# Fitting a nanobody to the helices of FlgB

A helical surface offers a binder few deep pockets. Its side chains project as ridges, and the binder must cover the nonpolar ones while leaving their charged neighbours with either water or a suitable partner. That is the problem posed by this site on FlgB, a flagellar basal body rod protein from a Verrucomicrobiales bacterium.

Target sequence, possibly one domain of the protein: MLRFDRMLEAIYARESYVALKKTLDASVLRHQAIASNLANLETPHYKRIDINPDFEQRLQKAVSSGNVNQIARVNSSIQVDGSAVPDAINGNTVKLEEELLNLQRNTMTHSFALQVLGRSLNKVKMAITGRVG

Starting nanobody (VHH), 122 residues: QVQLQESGGGLVQAGGSLRLSCAASGSISGIMLMGWYRQAPGKEREFVATIFGTVLTDYADSVKGRFTISRDNAKNTVYLQMNSLKPEDTAVYYCAVVVNPANVLSGKYDYWGQGTQVTVSS

Predicted structure:
């Protein structure tokens, strides 16, 4: 009886749901960074930007802790990618082929997170409607 | 071309634990979805666990709470920690990956390992 209430809380308030939201937020932000990088592909001395490179590792660690508050504190922000190597000719750090791969990976991350979220929401609907039926 | 090598299988008593590993090699750039499946004799291959990136995981109901999938991004290696093993967990465990982006959302795995035997004695 009380197990359904706890399952609902686990889906909405727990590590997986909050981690999904953090992943979705980060993917939107990273998309903006990738779009800026591509728009500046030929801009002399432009430095590519990205989300903080430790985001996924920090999120994984927070999820492993089982503490929703720790997960909620993992944030993403755009910053200059200090690991990117400048082109010898124009000093630009964007590499088209690598940036297109980053775009593909980010798009897949966003889509997969939405798919997992959809499955979680469907489980909640089944639990609610299954009790009535 | 991707090659998958499972390891860590074996014989264990009920209630015991095993940790499976699957190392991916070859054209491994861009592998985003990895998973574990199992097949017991005379039964169909069944889903066990999947991981996207290093954080987004999903599990079969029969293993939820007992099994944990994880991934080492740097090594393109996926792990399956199996705790509280039951005789019903006896199967050949297969690692699988999706490389083709079109197959990520459908869960149609492109490459499979050869499998590693897990036997849980009562």
């Amino acid at each position: 009886m009380l197990r359904f209430d706890r399952m609902l809380e686990a889906i909405y308030a727990r590590e997986s749901y909050v981690a999904l939201k953090k992943t979705l937020d980060a993917s939107v932000l990273r998309h903006q960074a990738i779009a800026s990088n591509l728009a500046n592909l030929e801009t002399p001395h432009y430095k590519r930007i990205d989300i903080n490179p430790d985001f996924e590792q920090r999120l994984q660690k927070a999820v492993s802790s089982g503490n929703v508050n720790q997960i909620a504190r993992v944030n993403s922000s755009i910053q200059v990618d200090g690991s990117a190597v400048p082109d010898a000719i124009n000093g630009n750090t964007v590499k088209l082929e690598e940036e297109l791969l980053n775009l593909q990976r980010n798009t897949m991350t966003h889509s997969f997170a939405l798919q997992v979220l959809g499955r979680s929401l469907n489980k909640v609907k089944m639990a609610i409607t299954g009790r009535v039926g | 071309q991707v090659q998958l090598q499972e390891s860590g299988g074996g014989l264990v008593q009920a209630g015991g634990s095993l940790r499976l590993s699957c190392a991916a090699s070859g054209s491994i750039s861009g592998i985003m979805l990895m998973g574990w499946y199992r097949q017991a004799p005379g039964k169909e291959r069944e889903f066990v666990a999947t991981i996207f990136g290093t954080v987004l995981t999903d599990y079969a109901d029969s293993v939820k709470g007992r099994f944990t999938i994880s991934r080492d991004n740097a090594k393109n290696t996926v792990y399956l920690q199996m705790n509280s093993l039951k005789p019903e967990d006896t199967a050949v465990y297969y690692c699988a990956v999706v490389v083709n982006p079109a197959n990520v959302l459908s869960g149609k795995y492109d490459y499979w390992g050869q499998g590693t035997q897990v036997t849980v004695s009562s």

All structures and changes in binding here are a computer model's predictions, not measurements. Numbering runs sequentially along each chain, without an antibody scheme.

At the start, the binder's CDR1 loop puts Met32 against target Arg105 and Met108, and Leu33 against target Phe112. In CDR2, Phe52 covers target Met108, Thr109 and Phe112, while binder Asp58 forms a salt bridge with target Arg119. The binder's CDR3 residues Pro101, Val104 and Leu105 lie along the same helix. Each round is made from the running best and compared with it.

## The loops around the target's Met108

Round 1 changes binder serine 29 to leucine and valine 104 to leucine. Predicted affinity is lower, and the starting design stays. Ser29 has no steady contact, whereas Val104 rests on target Met108. Leucine reaches farther than valine and might crowd that spot, but the variant cannot be docked with confidence, and either substitution could be responsible.

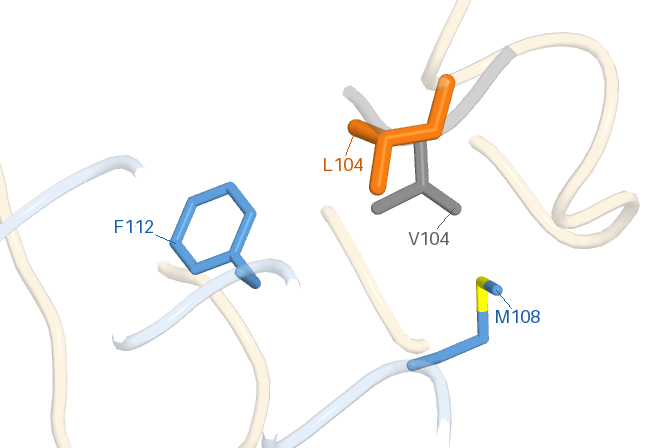
Valine 104 to leucine, overlaid on the earlier pose near target Met108 and Phe112, with the old side chain gray, the new one orange and target residues blue. Only one of the repeated predictions is pictured each time, with dashes for its possible hydrogen bonds; some don't hold up in repeat predictions, and the text doesn't count them.

Round 2 takes binder methionine 32 to phenylalanine, and predicted affinity is lower, so the substitution is set aside. Met32 lies against target Arg105 and Met108; with Phe32 the model finds no reliable arrangement. Methionine can bend around its neighbours, and a rigid ring may be harder to accommodate among the side chains of this particular design.

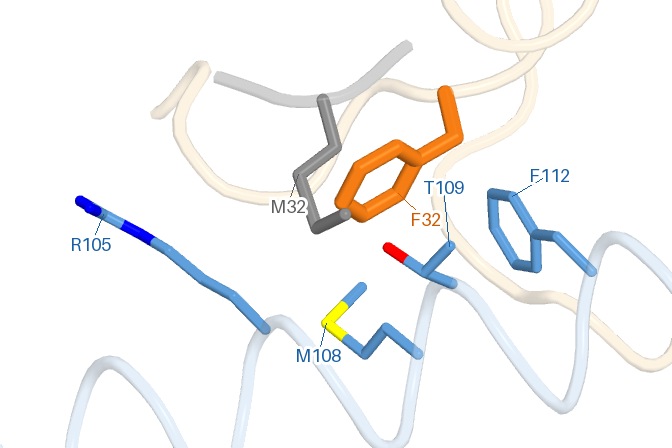
Methionine 32 to phenylalanine, with target Arg105, Met108, Thr109 and Phe112.

In round 3, binder phenylalanine 52 to leucine gives higher predicted affinity and becomes the running best. Leu52 keeps the contacts with target Thr109 and Phe112 but gives up Met108. Elsewhere, binder Val104 now reaches target Phe112, and binder Leu105 loses a backbone hydrogen bond to target Gln115. A smaller, still nonpolar side chain plausibly lets the loops settle better around the target's aromatic ring.

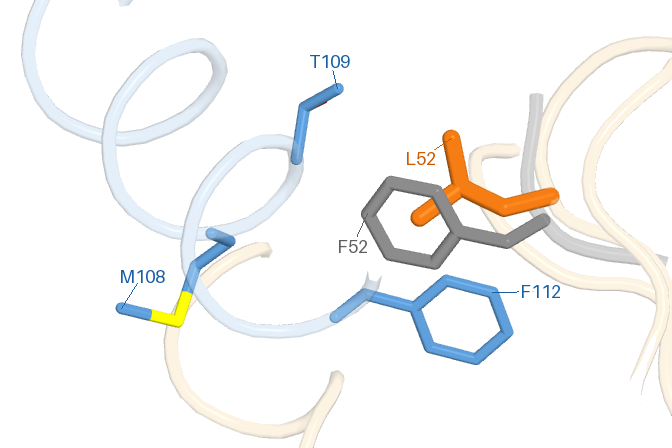
Phenylalanine 52 to leucine, with target Met108, Thr109 and Phe112.

## CDR3 along the helix

Round 4 changes binder valine 104 to proline. The result is lower predicted affinity, and valine stays. Val104 packs against both Met108 and Phe112 of the target, while Pro104 only grazes Met108, and binder Leu105 loses target Ser111. Proline's ring restricts the backbone, which may draw this stretch of loop away from the helix.

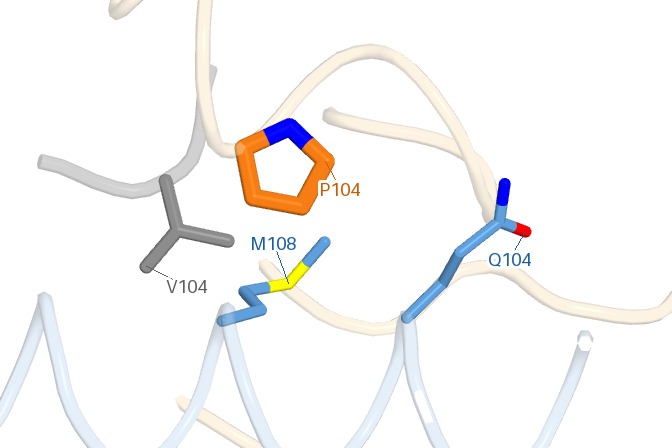
Valine 104 to proline, with the old binder overlaid on the new pose near target Gln104 and Met108.

With binder leucine 105 to phenylalanine in round 5, predicted affinity is far lower, and the running best stands. Leu105 sits among target Met108, Ser111 and Phe112, but the variant has no dependable pose. Both side chains are hydrophobic, so the likely difficulty is shape: a broad, flat ring may not fit where a branched chain does.

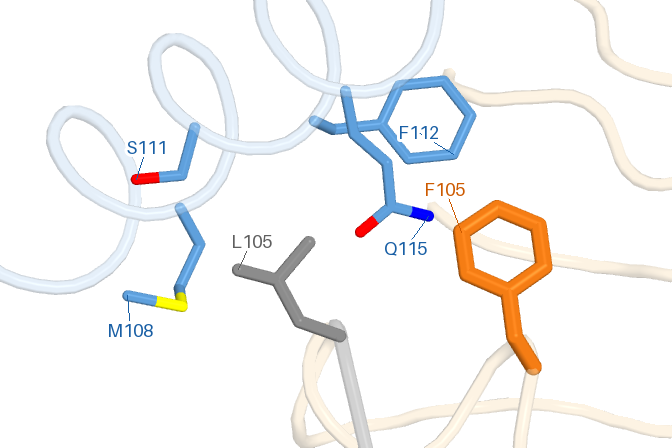
Leucine 105 to phenylalanine, overlaid on the earlier pose near target Met108, Ser111, Phe112 and Gln115.

Round 6 tries binder proline 101 to alanine. Predicted affinity is far lower, so proline is kept. In the running best, Pro101 packs against target Gln104 and Arg105, polar residues whose stems offer nonpolar surface. The alanine variant cannot be placed confidently. Alanine supplies less surface and frees the backbone, and either effect could unsettle CDR3.

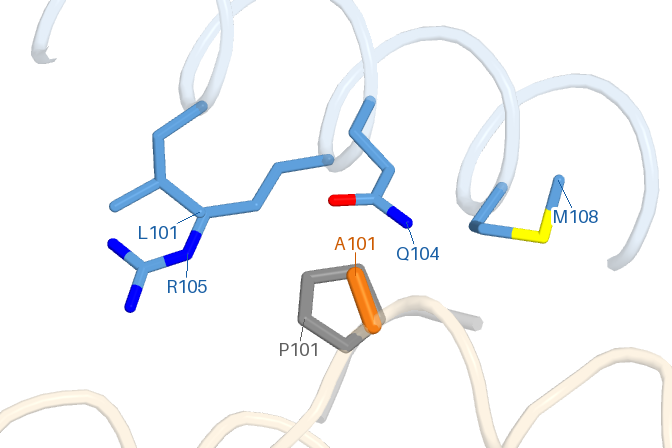
Proline 101 to alanine, overlaid on the earlier pose near target Leu101, Gln104, Arg105 and Met108.

Binder valine 99 to lysine, in round 7, leaves predicted affinity about the same and is not carried forward. Neither side chain makes steady contact with the target. The new charge presumably stays in water, where it costs little and gains little.

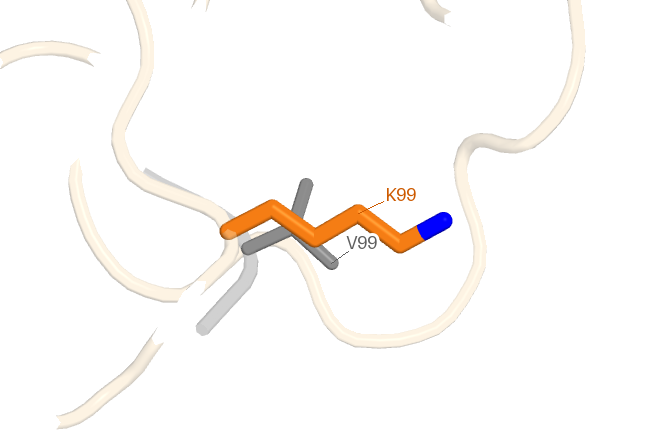
Valine 99 to lysine, with no target residue close enough to be drawn.

Round 8 combines binder valine 99 to lysine with proline 101 to alanine. Predicted affinity is far lower, and neither is kept. No trustworthy pose remains to replace Pro101's packing on target Gln104 and Arg105. Since the lysine alone is neutral and the alanine alone is very costly, the loss of proline is the likely cause.

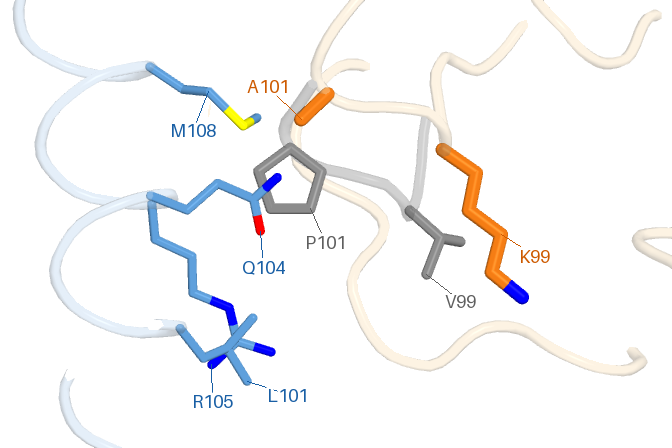
Proline 101 to alanine and valine 99 to lysine, with target Leu101, Gln104, Arg105 and Met108.

## Around the target's Phe112

Round 9 changes binder leucine 33 to serine and tyrosine 59 to histidine. Predicted affinity is higher, and both substitutions join the running best. Leu33 packs on target Phe112 and Tyr59 brushes target Arg119, yet neither replacement holds a steady contact. The contacts therefore do not explain the gain. Smaller side chains might relieve crowding, but neither substitution can be credited alone.

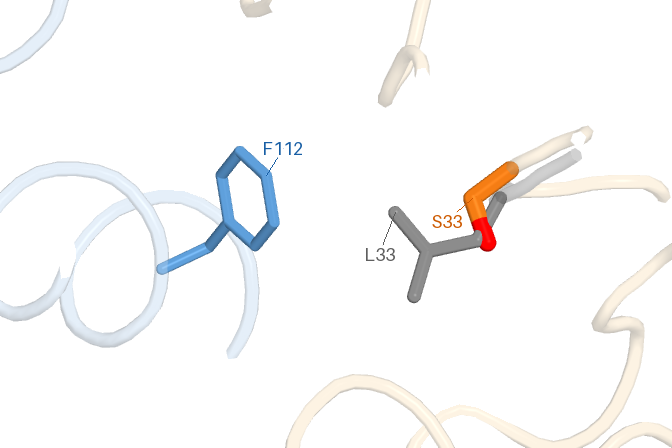
Leucine 33 to serine, with target Phe112.

Round 10 applies binder valine 104 to proline to this new background. This time predicted affinity is far lower, and valine again stays. Where Val104 bridges target Met108 and Phe112, the proline variant yields no credible docking. Together with round 4, this suggests that proline's shape or backbone constraint suits the position poorly.

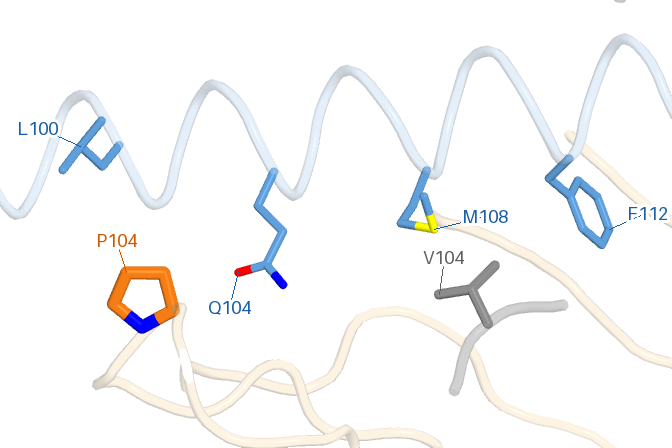
Valine 104 to proline, overlaid on the earlier pose near target Leu100, Gln104, Met108 and Phe112.

In round 11, binder glycine 30 to valine and leucine 52 to serine give far lower predicted affinity and are dropped. Gly30 only skims target Arg105, Leu52 covers target Thr109 and Phe112, and the variant's placement is uncertain. Serine would remove nonpolar cover, while valine could restrict a backbone that glycine leaves flexible. The two effects cannot be separated here.

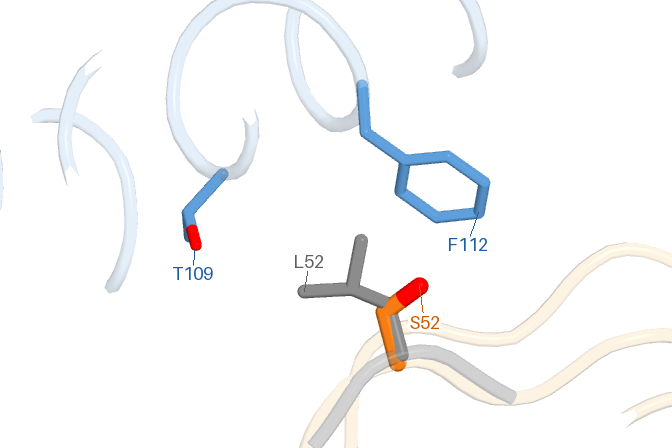
Leucine 52 to serine, overlaid on the earlier pose near target Thr109 and Phe112.

Round 12 pairs binder aspartate 58 to glutamate with leucine 105 to phenylalanine. Predicted affinity is far lower, leaving the running best unchanged. Asp58 packs on target Val116 and pairs with target Arg119, while Leu105 meets target Ser111 and Phe112. The model cannot settle on a pose for the variant. Phe105 is already costly alone in round 5, so this says little about glutamate.

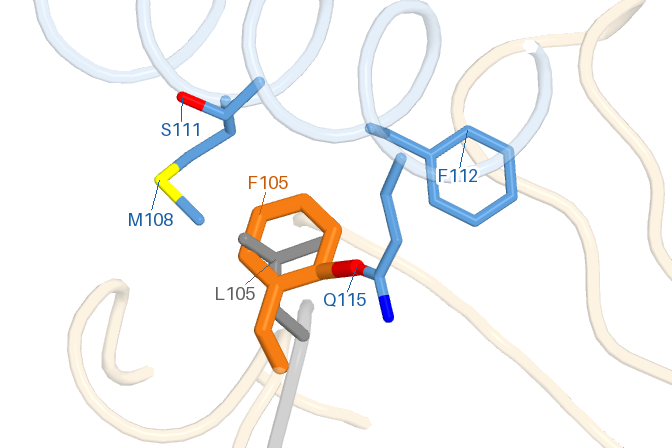
Leucine 105 to phenylalanine, with target Met108, Ser111, Phe112 and Gln115.

## The helix from Gln104 to Arg119

Round 13 returns to binder methionine 32 to phenylalanine. Predicted affinity is higher, and this becomes the running best. Met32 by now packs only on target Arg105, whereas Phe32 covers both Arg105 and Met108. Binder Pro101 also gains target Met108, although binder Leu56 loses target Thr23.

An aromatic face suits both arginine and methionine, but that is equally true in round 2, where predicted affinity falls. What differs is the binder, which now carries Leu52, Ser33 and His59. Smaller neighbours at 52 or 33 may have made room for the ring. A substitution's value can depend on what surrounds it.

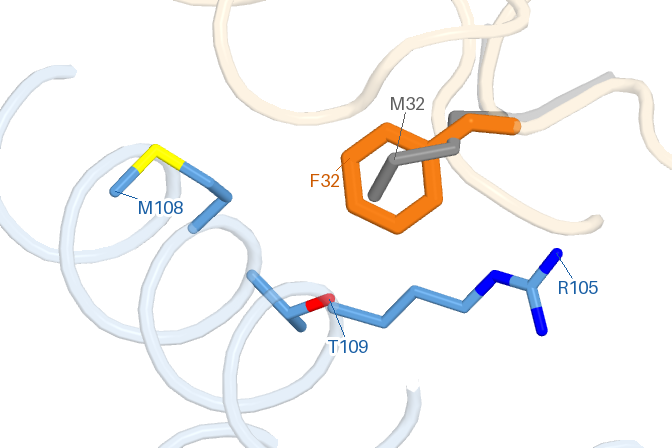
Methionine 32 to phenylalanine, with target Arg105, Met108 and Thr109.

Round 14 changes binder leucine 105 to arginine. Far lower predicted affinity follows, and leucine stays. Leu105 packs on target Ser111 and Phe112, and the arginine variant has no convincing pose. A long, charged side chain is costly to shield from water. As phenylalanine also fares badly here, the position seems to favor compact size as well as nonpolar character.

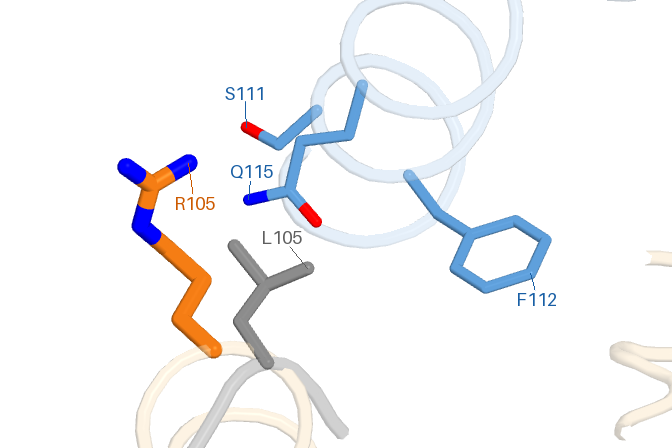
Leucine 105 to arginine, overlaid on the earlier pose near target Ser111, Phe112 and Gln115.

For round 15, binder leucine 52 to threonine comes with proline 101 to threonine. Predicted affinity is far lower, and both are discarded. Leu52 covers target Thr109 and Phe112, and Pro101 spans target Gln104, Arg105 and Met108; the variant cannot be positioned reliably. Both substitutions put a hydroxyl at a packing site. Round 6 makes the loss of proline a suspect, without clearing Thr52.

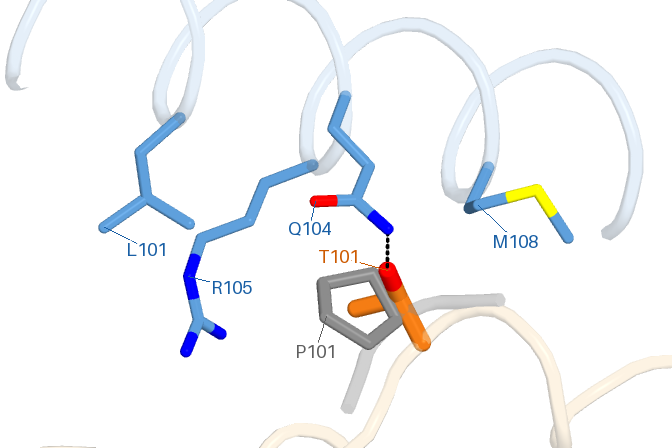
Proline 101 to threonine, overlaid on the earlier pose near target Leu101, Gln104, Arg105 and Met108.

Round 16 changes binder aspartate 58 to glutamate and valine 104 to tryptophan. Predicted affinity is far lower, so the running best holds. Asp58 engages target Val116 and Arg119, and Val104 lies on target Met108 and Phe112, but the variant's docking is unresolved. Tryptophan may be too bulky, or glutamate's extra length may misalign the salt bridge. Neither is tested alone.

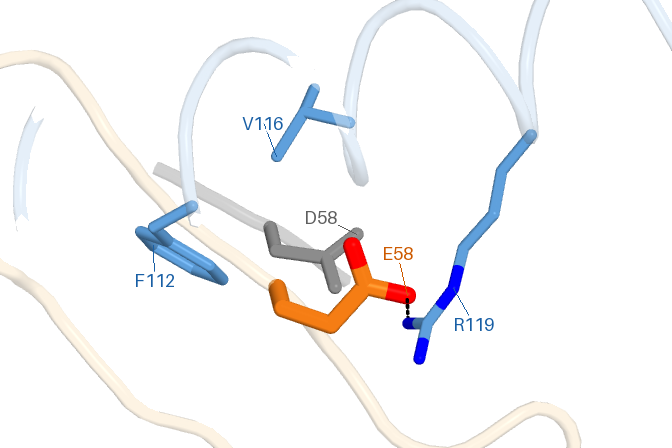
Aspartate 58 to glutamate, overlaid on the earlier pose near target Phe112, Val116 and Arg119.

## The whole interface

The best design overall comes from round 13 and carries Phe32, Ser33, Leu52 and His59. Its predicted affinity is far higher than the starting design's, though the modelled interface is only moderately confident.

Final sequence: QVQLQESGGGLVQAGGSLRLSCAASGSISGIFSMGWYRQAPGKEREFVATILGTVLTDHADSVKGRFTISRDNAKNTVYLQMNSLKPEDTAVYYCAVVVNPANVLSGKYDYWGQGTQVTVSS

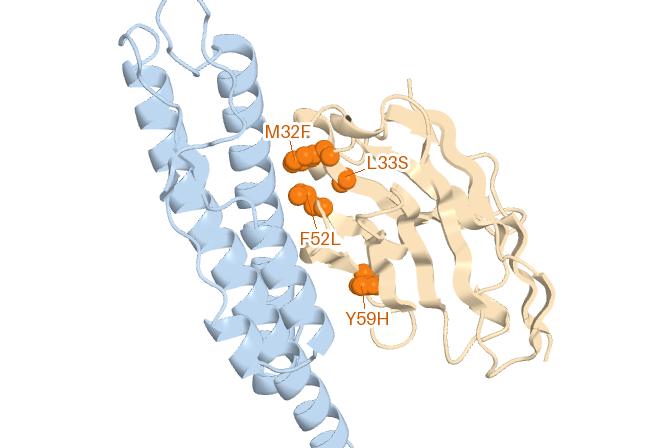
The whole final complex, with the target pale blue, the binder pale orange and side chains that differ from the start as orange spheres.

The predictions favor closely fitted nonpolar cover over the target's Met108 and Phe112. On the binder, that means leucine in preference to phenylalanine at 52, valine at 104, leucine at 105, and proline at 101 against target Gln104, Arg105 and Met108. Phenylalanine at binder position 32 is favored only in the background with Leu52, Ser33 and His59.

Around this core, binder Val55 packs on target Leu59 and Gln60, and binder Leu56 on target Phe112 and Ala113. Binder Thr54 hydrogen bonds to target Glu56, and binder Arg71 and Asn73 to target Gln60. The binder's acidic Asp58 and Asp61 pair with target Arg119 and Lys123 respectively, although binder Lys64 remains near the like charge of target Lys123. These are features of the modelled complex whose individual worth is untested.

The predictions argue against replacing binder Pro101, putting proline at 104, or putting an aromatic ring or arginine at 105. Larger residues at 104, small polar ones at 52 and glutamate at 58 are doubtful, but appear only alongside other substitutions. Overall, the model favors side chains sized to fit together over the helix, with polar and acidic partners at the rim.